The target is a probable transcriptional regulator from Microscilla.

Target sequence: MNTVEQIIEKIKQIRKERKIKQEALAKAIGVTTGQYSHYETLKTEISLSNFLKILAYFEMSVKDFFMLDSATISKENLDEVIQRLESLRDGNE

Starting nanobody binder, numbered sequentially along the chain: QVQLVESGGGSVQAGGSLRLSCAASGSISSMFALGWYRQAPGKQRELVAAIWFDDITNYADFVKGRFTISRDNAKNTVYLQMNSLKPEDTAVYYCKAQKLSGGSDLGWDHYWGQGTQVTVSS

In silico complex, binder last:
Amino acid sequence: MNTVEQIIEKIKQIRKERKIKQEALAKAIGVTTGQYSHYETLKTEISLSNFLKILAYFEMSVKDFFMLDSATISKENLDEVIQRLESLRDGNE
Amino acid sequence: QVQLVESGGGSVQAGGSLRLSCAASGSISSMFALGWYRQAPGKQRELVAAIWFDDITNYADFVKGRFTISRDNAKNTVYLQMNSLKPEDTAVYYCKAQKLSGGSDLGWDHYWGQGTQVTVSS
């Protein structure tokens, strides 16, 4: 999977995690739903400008976007899972 | 550091018009996004209109063609023309600017105005 494919897969994961439809994201950044679908299906390579608009919409820095694990879990659920695992491993309540 | 100051608010009868202005202390041509938000008492702040660096706009669904966001880079000013005002448009309106941070994290700097009151009487 090349770099553009990895970026698009991560955008799709974040969008789905936050329950955002393609239509809503397309509207926010000023493209048609069809054009946005072409970005997600890699029929059209997303421009740097539209990529940055998506990050702005997500309220994510470029650093945070590239440093996040490919597994997409809400921050709330991730913290809960980590806390439960630590409790079970240590046998601590 | 950019300071934003809103003006043009006030009281108007339903069906009337107002033009909000947001004067910036620095260049708005470097902003990635500029926008207007509003907050009615007891409600959460919500987006009204945004304009991207390339002049593409996004409007909240409740605007329904009644409002127009624009900017004048030479005057460092963002505008919201509000037409066909309704009592439900009564709120404090805030100007917002968003800039790509120059730091190593390439994050977002957010700048907010203090707000201007819009009151629409039935």

All structures and outcomes here are computed predictions, and none has been tested by experiment.

## Mutant 1

Q: May I ask whether giving the binder threonine in place of Ser29, methionine in place of Leu100 and arginine in place of Gly102 is bad news for binding?

A: No, it is very good news: predicted binding is far better. None of the old residues has a steady contact. Now the flexible Met100 rests against the target's Leu52 and Arg89, and Arg102 makes a backbone hydrogen bond to that arginine, while Thr29 finds no lasting partner. The new contacts may explain the gain, though no single change can claim it. This mutant becomes the template, the best design so far, on which further changes are made.

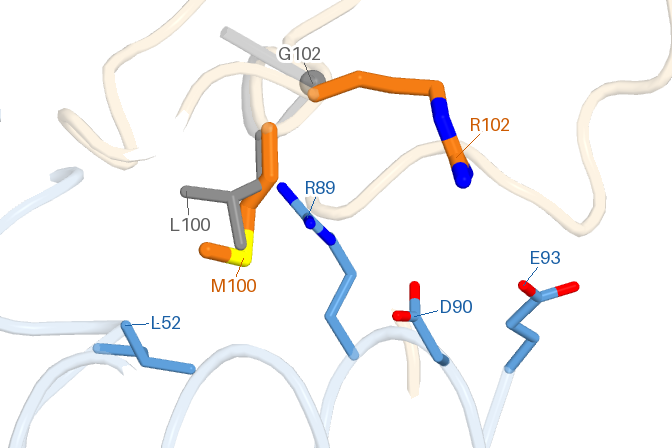
Methionine in place of Leu100 and arginine in place of Gly102 near target Leu52 and Arg89, with old side chains gray, new ones orange and target residues blue. Dashes in these pictures mark polar contacts in a single prediction; the text goes by what most predictions agree on, which may be fewer bonds.

## Mutant 2

Q: Do arginine in place of Asp54 and tryptophan in place of Asp105 raise, lower or preserve the template's binding?

A: They lower predicted binding sharply, and the binder can no longer be placed reliably. In the template, Asp54 forms a salt bridge with target Lys53, and Asp105 pairs its backbone with that of target Val62 and Lys63. Arginine could repel Lys53, and bulky tryptophan could disturb the pairing. We keep the template.

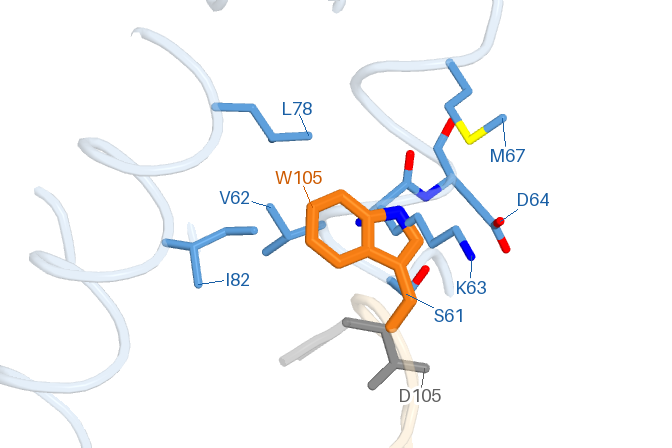
Tryptophan in place of Asp105, overlaid on the template's pose near target Val62 and Lys63.

## Mutant 3

Q: With glycine in place of Arg102 and valine in place of Ser104, does the binder bind better or worse than the template?

A: Worse, by prediction. Restoring glycine removes the backbone hydrogen bond to target Arg89, and the binder's neighbouring Ser101 loses its bond to that residue too. Binder Leu106 also leaves target Glu86. Position 104 has no steady contact either way. Glycine may make the loop too flexible, though valine could share the blame, and neither is kept.

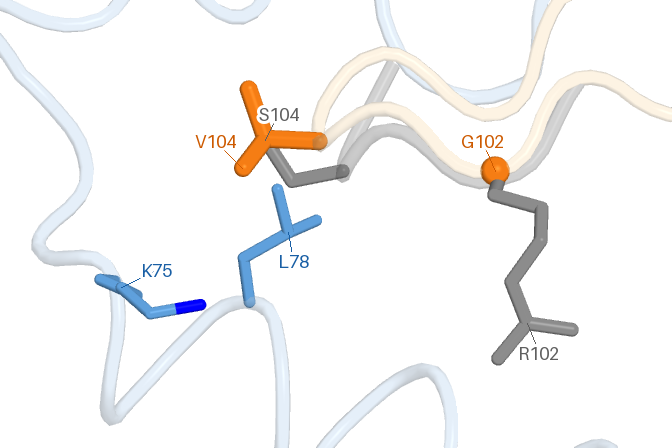
Glycine in place of Arg102 and valine in place of Ser104, with target Lys75 and Leu78.

## Mutant 4

Q: What happens to binding when the binder carries threonine in place of Phe32 and threonine in place of Ile56?

A: Binding is expected to improve. Phe32 lies against target Leu52, Lys53 and Ala56, whereas the smaller Thr32 reaches only Leu52. Thr56 keeps isoleucine's contact with target Gly30 and adds a hydrogen bond to Lys53, a natural partner for a hydroxyl. Elsewhere, binder Phe53 gains contact with target Leu52 and binder Trp108 bonds to the backbone of target Leu55, although binder Asp61 loses its salt bridge to target Lys27. The gains seem to outweigh the losses, and both threonines enter the template.

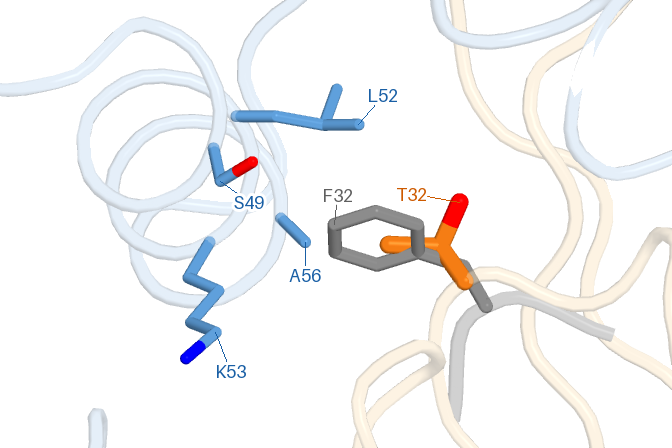
Threonine in place of Phe32, beside target Leu52, Lys53 and Ala56.

## Mutant 5

Q: Is binding lower or higher once the binder has isoleucine in place of Thr56 and leucine in place of Met100?

A: Neither; the prediction is essentially the same. Ile56 still meets target Gly30 but cannot hydrogen-bond to target Lys53. Leu100 covers target Leu52 and Arg89 as methionine does, which suggests that either hydrophobic side chain serves here. The contacts do not explain why the lost bond costs so little. The template stays.

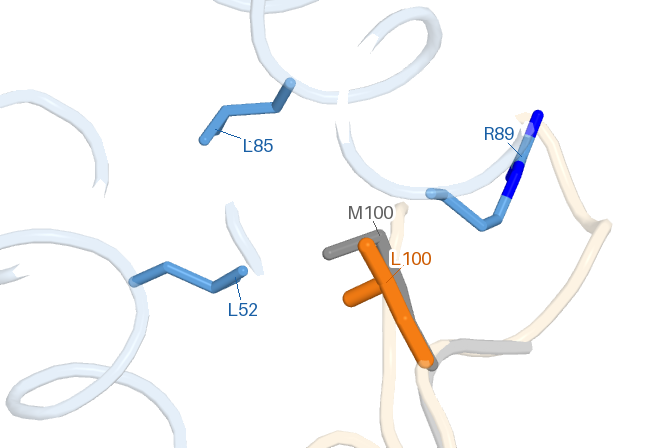
Leucine in place of Met100, with target Leu52, Leu85 and Arg89.

## Mutant 6

Q: Could leucine in place of Ser30 and leucine in place of Asp54 cost the binder some of its grip?

A: Yes, the modelled grip loosens greatly, and no trustworthy complex emerges. The template's Ser30 bonds backbone to backbone with target Asn92 and touches target Glu93. Leucine at binder position 54 is close to aspartate in size but offers target Lys53 no charge. That is a plausible cause, although the change at 30 may contribute. Both are dropped.

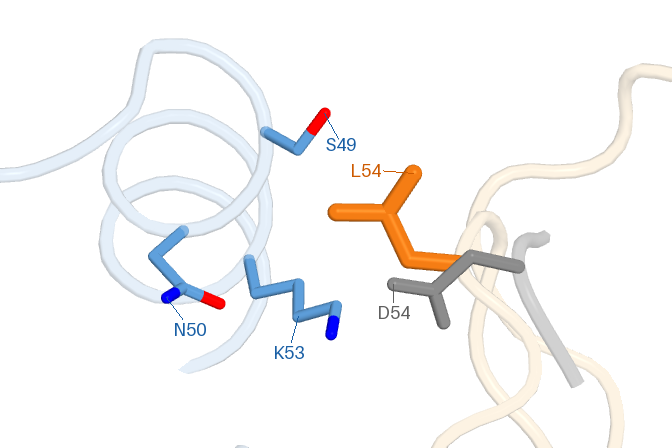
Leucine in place of Asp54, overlaid on the template's pose near target Ser49, Asn50 and Lys53.

## Mutant 7

Q: Is it bad news for the binder to have threonine in place of Ser30 and glycine in place of Lys96?

A: Yes, predicted binding falls. Thr30 only brushes target Asn92, giving up serine's backbone bond there and its contact with target Glu93. Glycine removes Lys96's faint contact with target Glu59, along with a complementary charge. Binder Asp105 and Leu106 also lose touch with target Ser61 and Leu85, respectively. The return of binder Asp61's salt bridge and a hydrogen bond from binder His110 to Glu59 apparently do not compensate, so the template stands.

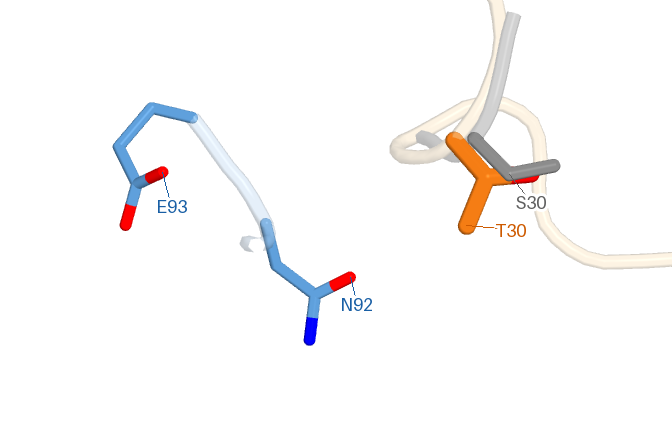
Threonine in place of Ser30, beside target Asn92 and Glu93.

## Mutant 8

Q: Would you say that serine in place of Thr29 and glutamate in place of Gln98 raise, lower or preserve the template's binding?

A: They lower it greatly in the prediction, leaving the binder's position uncertain. Thr29 merely grazes target Asn92 and Glu93, but Gln98 sits against target Ala56 and hydrogen-bonds to its backbone. Glutamate lacks glutamine's hydrogen-bond donor and would bring negative charge near target Glu59, making it the likelier culprit. Neither change is kept.

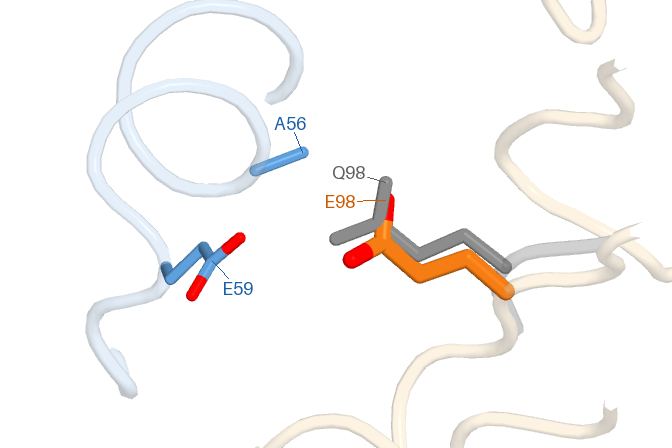
Glutamate in place of Gln98, with target Ala56 and Glu59.

## Mutant 9

Q: Do isoleucine in place of Asn58 and isoleucine in place of His110 leave the binder binding better or worse than the template?

A: Better, as computed. Ile58 keeps asparagine's contact with target Ala28 but gives up its hydrogen bond and packing with target Lys27, which regains its salt bridge to binder Asp61. Ile110 lies against target Glu59 as histidine does, while binder Ser30 loses its backbone bond to target Asn92. A nonpolar partner for Ala28 and the restored bridge may account for the gain, but we cannot separate the changes. Both join the template.

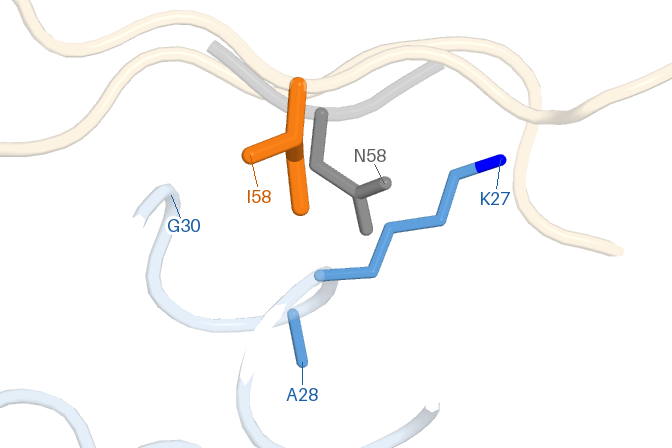
Isoleucine in place of Asn58, beside target Lys27, Ala28 and Gly30.

## Mutant 10

Q: What becomes of binding when the binder carries isoleucine in place of Thr56 and asparagine in place of Arg102?

A: It is predicted to deteriorate. Thr56's hydrogen bond to target Lys53 gives way to glancing contacts with target Ile29, Gly30 and Lys53. Arg102 only skims target Arg89 and Asp90, and asparagine skims Arg89 alone. Since Ile56 is tolerated in mutant 5, the cost may come from losing arginine, or from the hydrogen bond mattering more in this template. We retain Thr56 and Arg102.

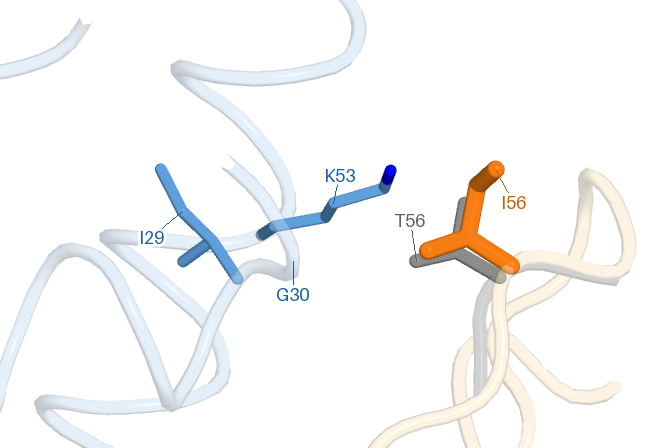
Isoleucine in place of Thr56, with target Ile29, Gly30 and Lys53.

## Mutant 11

Q: Is the template's binding lower or higher with glutamate in place of Asp54, serine in place of Gly107 and glutamine in place of Trp108?

A: Far lower, by prediction, with no dependable binding arrangement. Trp108 spreads across target Leu52, Leu55, Ala56, Glu59 and Met60, and bonds to the backbones of Leu55 and Met60. Glutamine can hardly replace so broad a ring. Glutamate may also be too long for the bridge to target Lys53, and serine adds bulk where Gly107 just reaches target Ser61. Any of these could hurt, and none is kept.

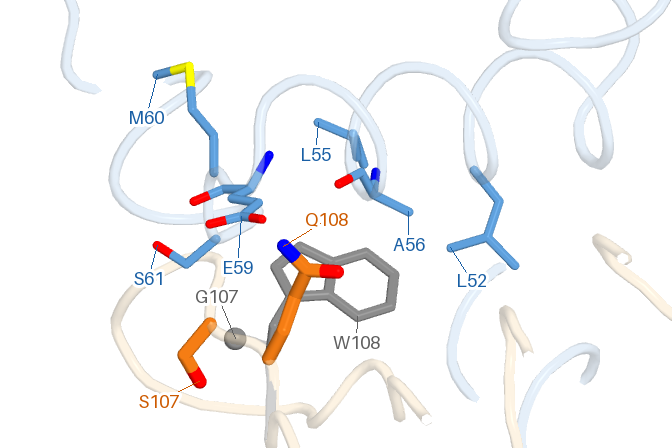
Glutamine in place of Trp108 and serine in place of Gly107, overlaid on the template's pose near target Leu55, Ala56, Met60 and Ser61.

## Mutant 12

Q: Might glutamine in place of Trp52 and aspartate in place of Gly103 loosen the binder's grip?

A: Yes, the predicted grip is far weaker, and the docking becomes uncertain. Trp52 nestles against target Ile29, Lys53 and Ala56 while hydrogen-bonding to the backbone of target Ala28. Glutamine could offer such a bond, but little of the nonpolar surface. Gly103 scarcely meets target Arg89, so the lost ring seems the stronger explanation, though aspartate could distort the loop. The template is unchanged.

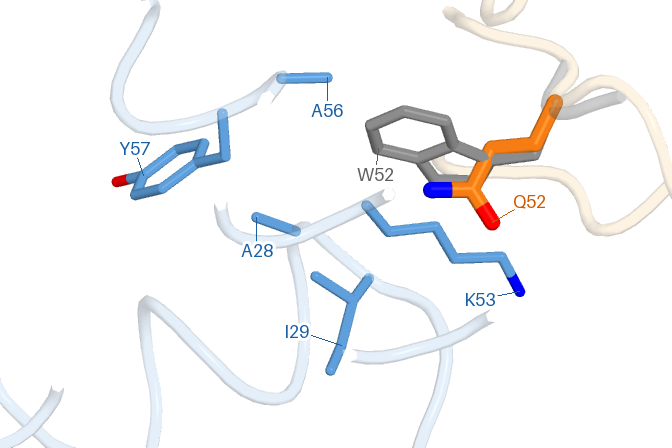
Glutamine in place of Trp52, overlaid on the template's pose near target Ala28, Ile29, Lys53 and Ala56.

## Mutant 13

Q: May I ask whether phenylalanine in place of Asp105 and threonine in place of Gly107 are bad news for the binder?

A: Yes, very bad news for predicted binding. Phe105 leans on target Lys63, but aspartate's backbone pairing with target Val62 and Lys63 is gone. Thr107, like glycine, only brushes target Ser61, and binder Trp108 loses its bond to the backbone of target Leu55. The larger side chains probably pull this CDR3 stretch out of alignment, so even backbone bonds can depend on side-chain choice. We keep neither.

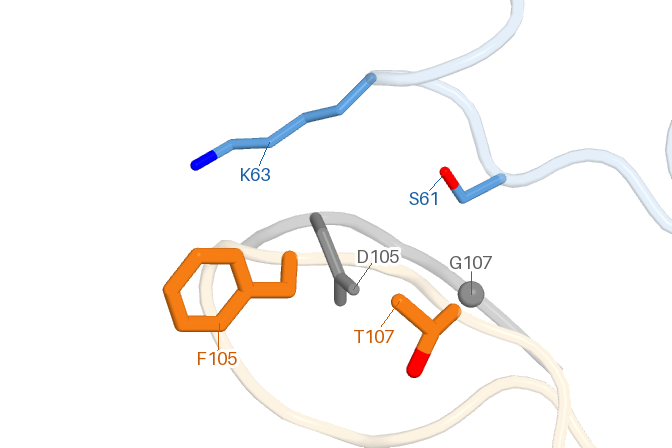
Phenylalanine in place of Asp105 and threonine in place of Gly107, beside target Ser61 and Lys63.

## Mutant 14

Q: Is the template's binding raised, lowered or preserved by lysine in place of Asp54 and leucine in place of Tyr59?

A: It is predicted to be lowered steeply, with no convincing placement of the binder. Lysine would face target Lys53 with a like charge where aspartate makes a salt bridge. Tyr59 makes a backbone hydrogen bond to target Lys27, which leucine could in principle keep, so suspicion falls mainly on the charge reversal. Both changes are discarded.

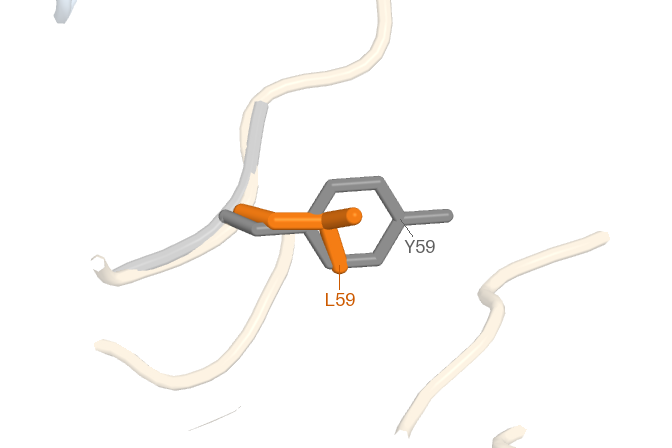
Leucine in place of Tyr59, overlaid on the template's pose, with no target residue near enough to draw.

## Mutant 15

Q: Given phenylalanine in place of Ile58 and methionine in place of Gln98, does the binder do better or worse than the template?

A: Worse, in modelled binding. Phe58 reaches target Lys27 as well as Ala28, but binder Trp52 loses contact with target Ile29. Met98 still rests on target Ala56, without glutamine's hydrogen bond to its backbone. Together with mutant 8, this suggests that the amide matters, although neither mutant isolates it. The template stays.

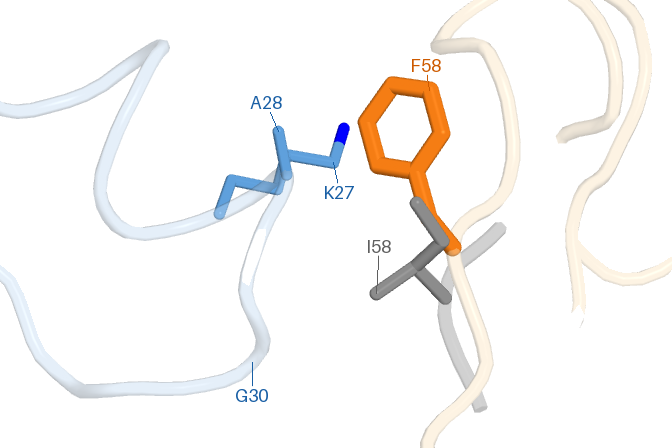
Phenylalanine in place of Ile58, with target Lys27, Ala28 and Gly30.

## Mutant 16

Q: What happens to binding when the binder has leucine in place of Thr29 and glutamate in place of Asp54?

A: It is expected to deteriorate badly, and the complex cannot be modelled with confidence. Thr29 has only a marginal contact with target Asn92, whereas Asp54 bridges to target Lys53. Glutamate keeps the charge but adds a methylene, so this site may demand a particular reach too. An effect of leucine cannot be excluded, and neither change is kept.

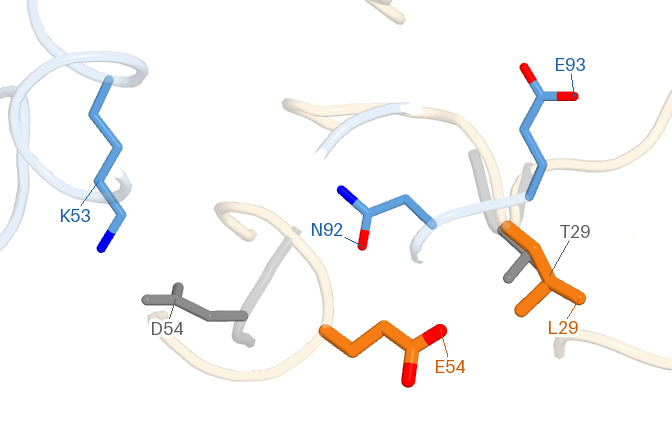
Leucine in place of Thr29 and glutamate in place of Asp54, with target Lys53, Asn92 and Glu93.

## Mutant 17

Q: Is binding lower or higher after the binder takes glycine in place of Phe53 and alanine in place of Gly103?

A: Lower, according to the prediction. The ring of Phe53 covers target Ser49, Leu52, Lys53 and Leu88, and glycine holds none of these contacts. Ala103 grazes target Arg89 much as glycine does, so the uncovered, partly hydrophobic patch is the probable cause. We keep the template.

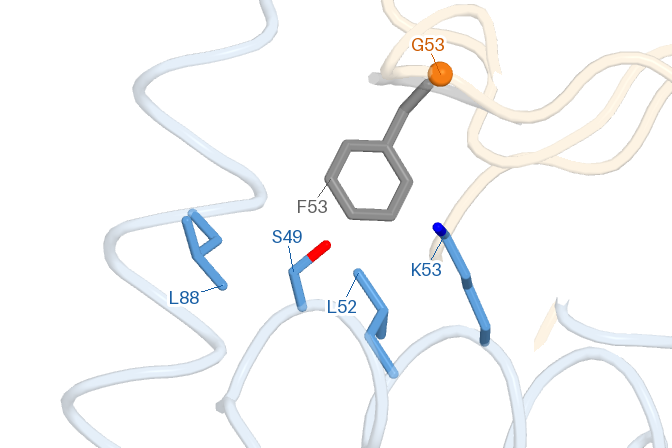
Glycine in place of Phe53, beside target Ser49, Leu52, Lys53 and Leu88.

## What this target wants

The best design overall is mutant 9, which also carries the changes of mutants 1 and 4 and is predicted to bind far better than the starting binder.

Its sequence: QVQLVESGGGSVQAGGSLRLSCAASGSITSMTALGWYRQAPGKQRELVAAIWFDDTTIYADFVKGRFTISRDNAKNTVYLQMNSLKPEDTAVYYCKAQKMSRGSDLGWDIYWGQGTQVTVSS

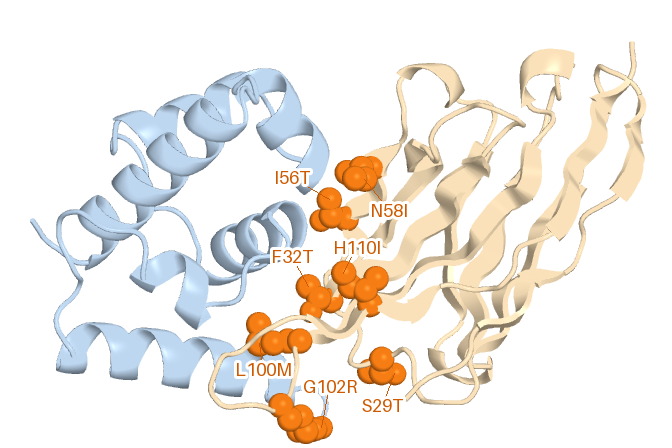
The whole final complex, with the target pale blue, the binder pale orange and side chains that differ from the start as orange spheres.

The predictions favor large aromatic side chains at binder positions 52, 53 and 108, gathered around the target helix that bears Leu52, Lys53 and Ala56. The tryptophans at 52 and 108 also bond to the target's backbone. Polar partners appear to need a close match: a short acid at binder position 54 for target Lys53, and an amide at 98 for the backbone of target Ala56. In CDR3, the favored loop keeps Asp105, Leu106 and Gly107, pairing its backbone with target Val62 and Lys63.

Around this core, the predictions favor a binder with threonine at 32 and 56, isoleucine at 58 and 110, arginine at 102, and methionine or leucine at 100. They argue against stripping away the rings at 52, 53 or 108, adding bulk at 105 and 107, or replacing Gln98. Because every mutant combines changes, these assignments remain inferences. The most consistent concerns the binder's Asp54: every mutant that replaces it, even with glutamate, is predicted to bind far worse.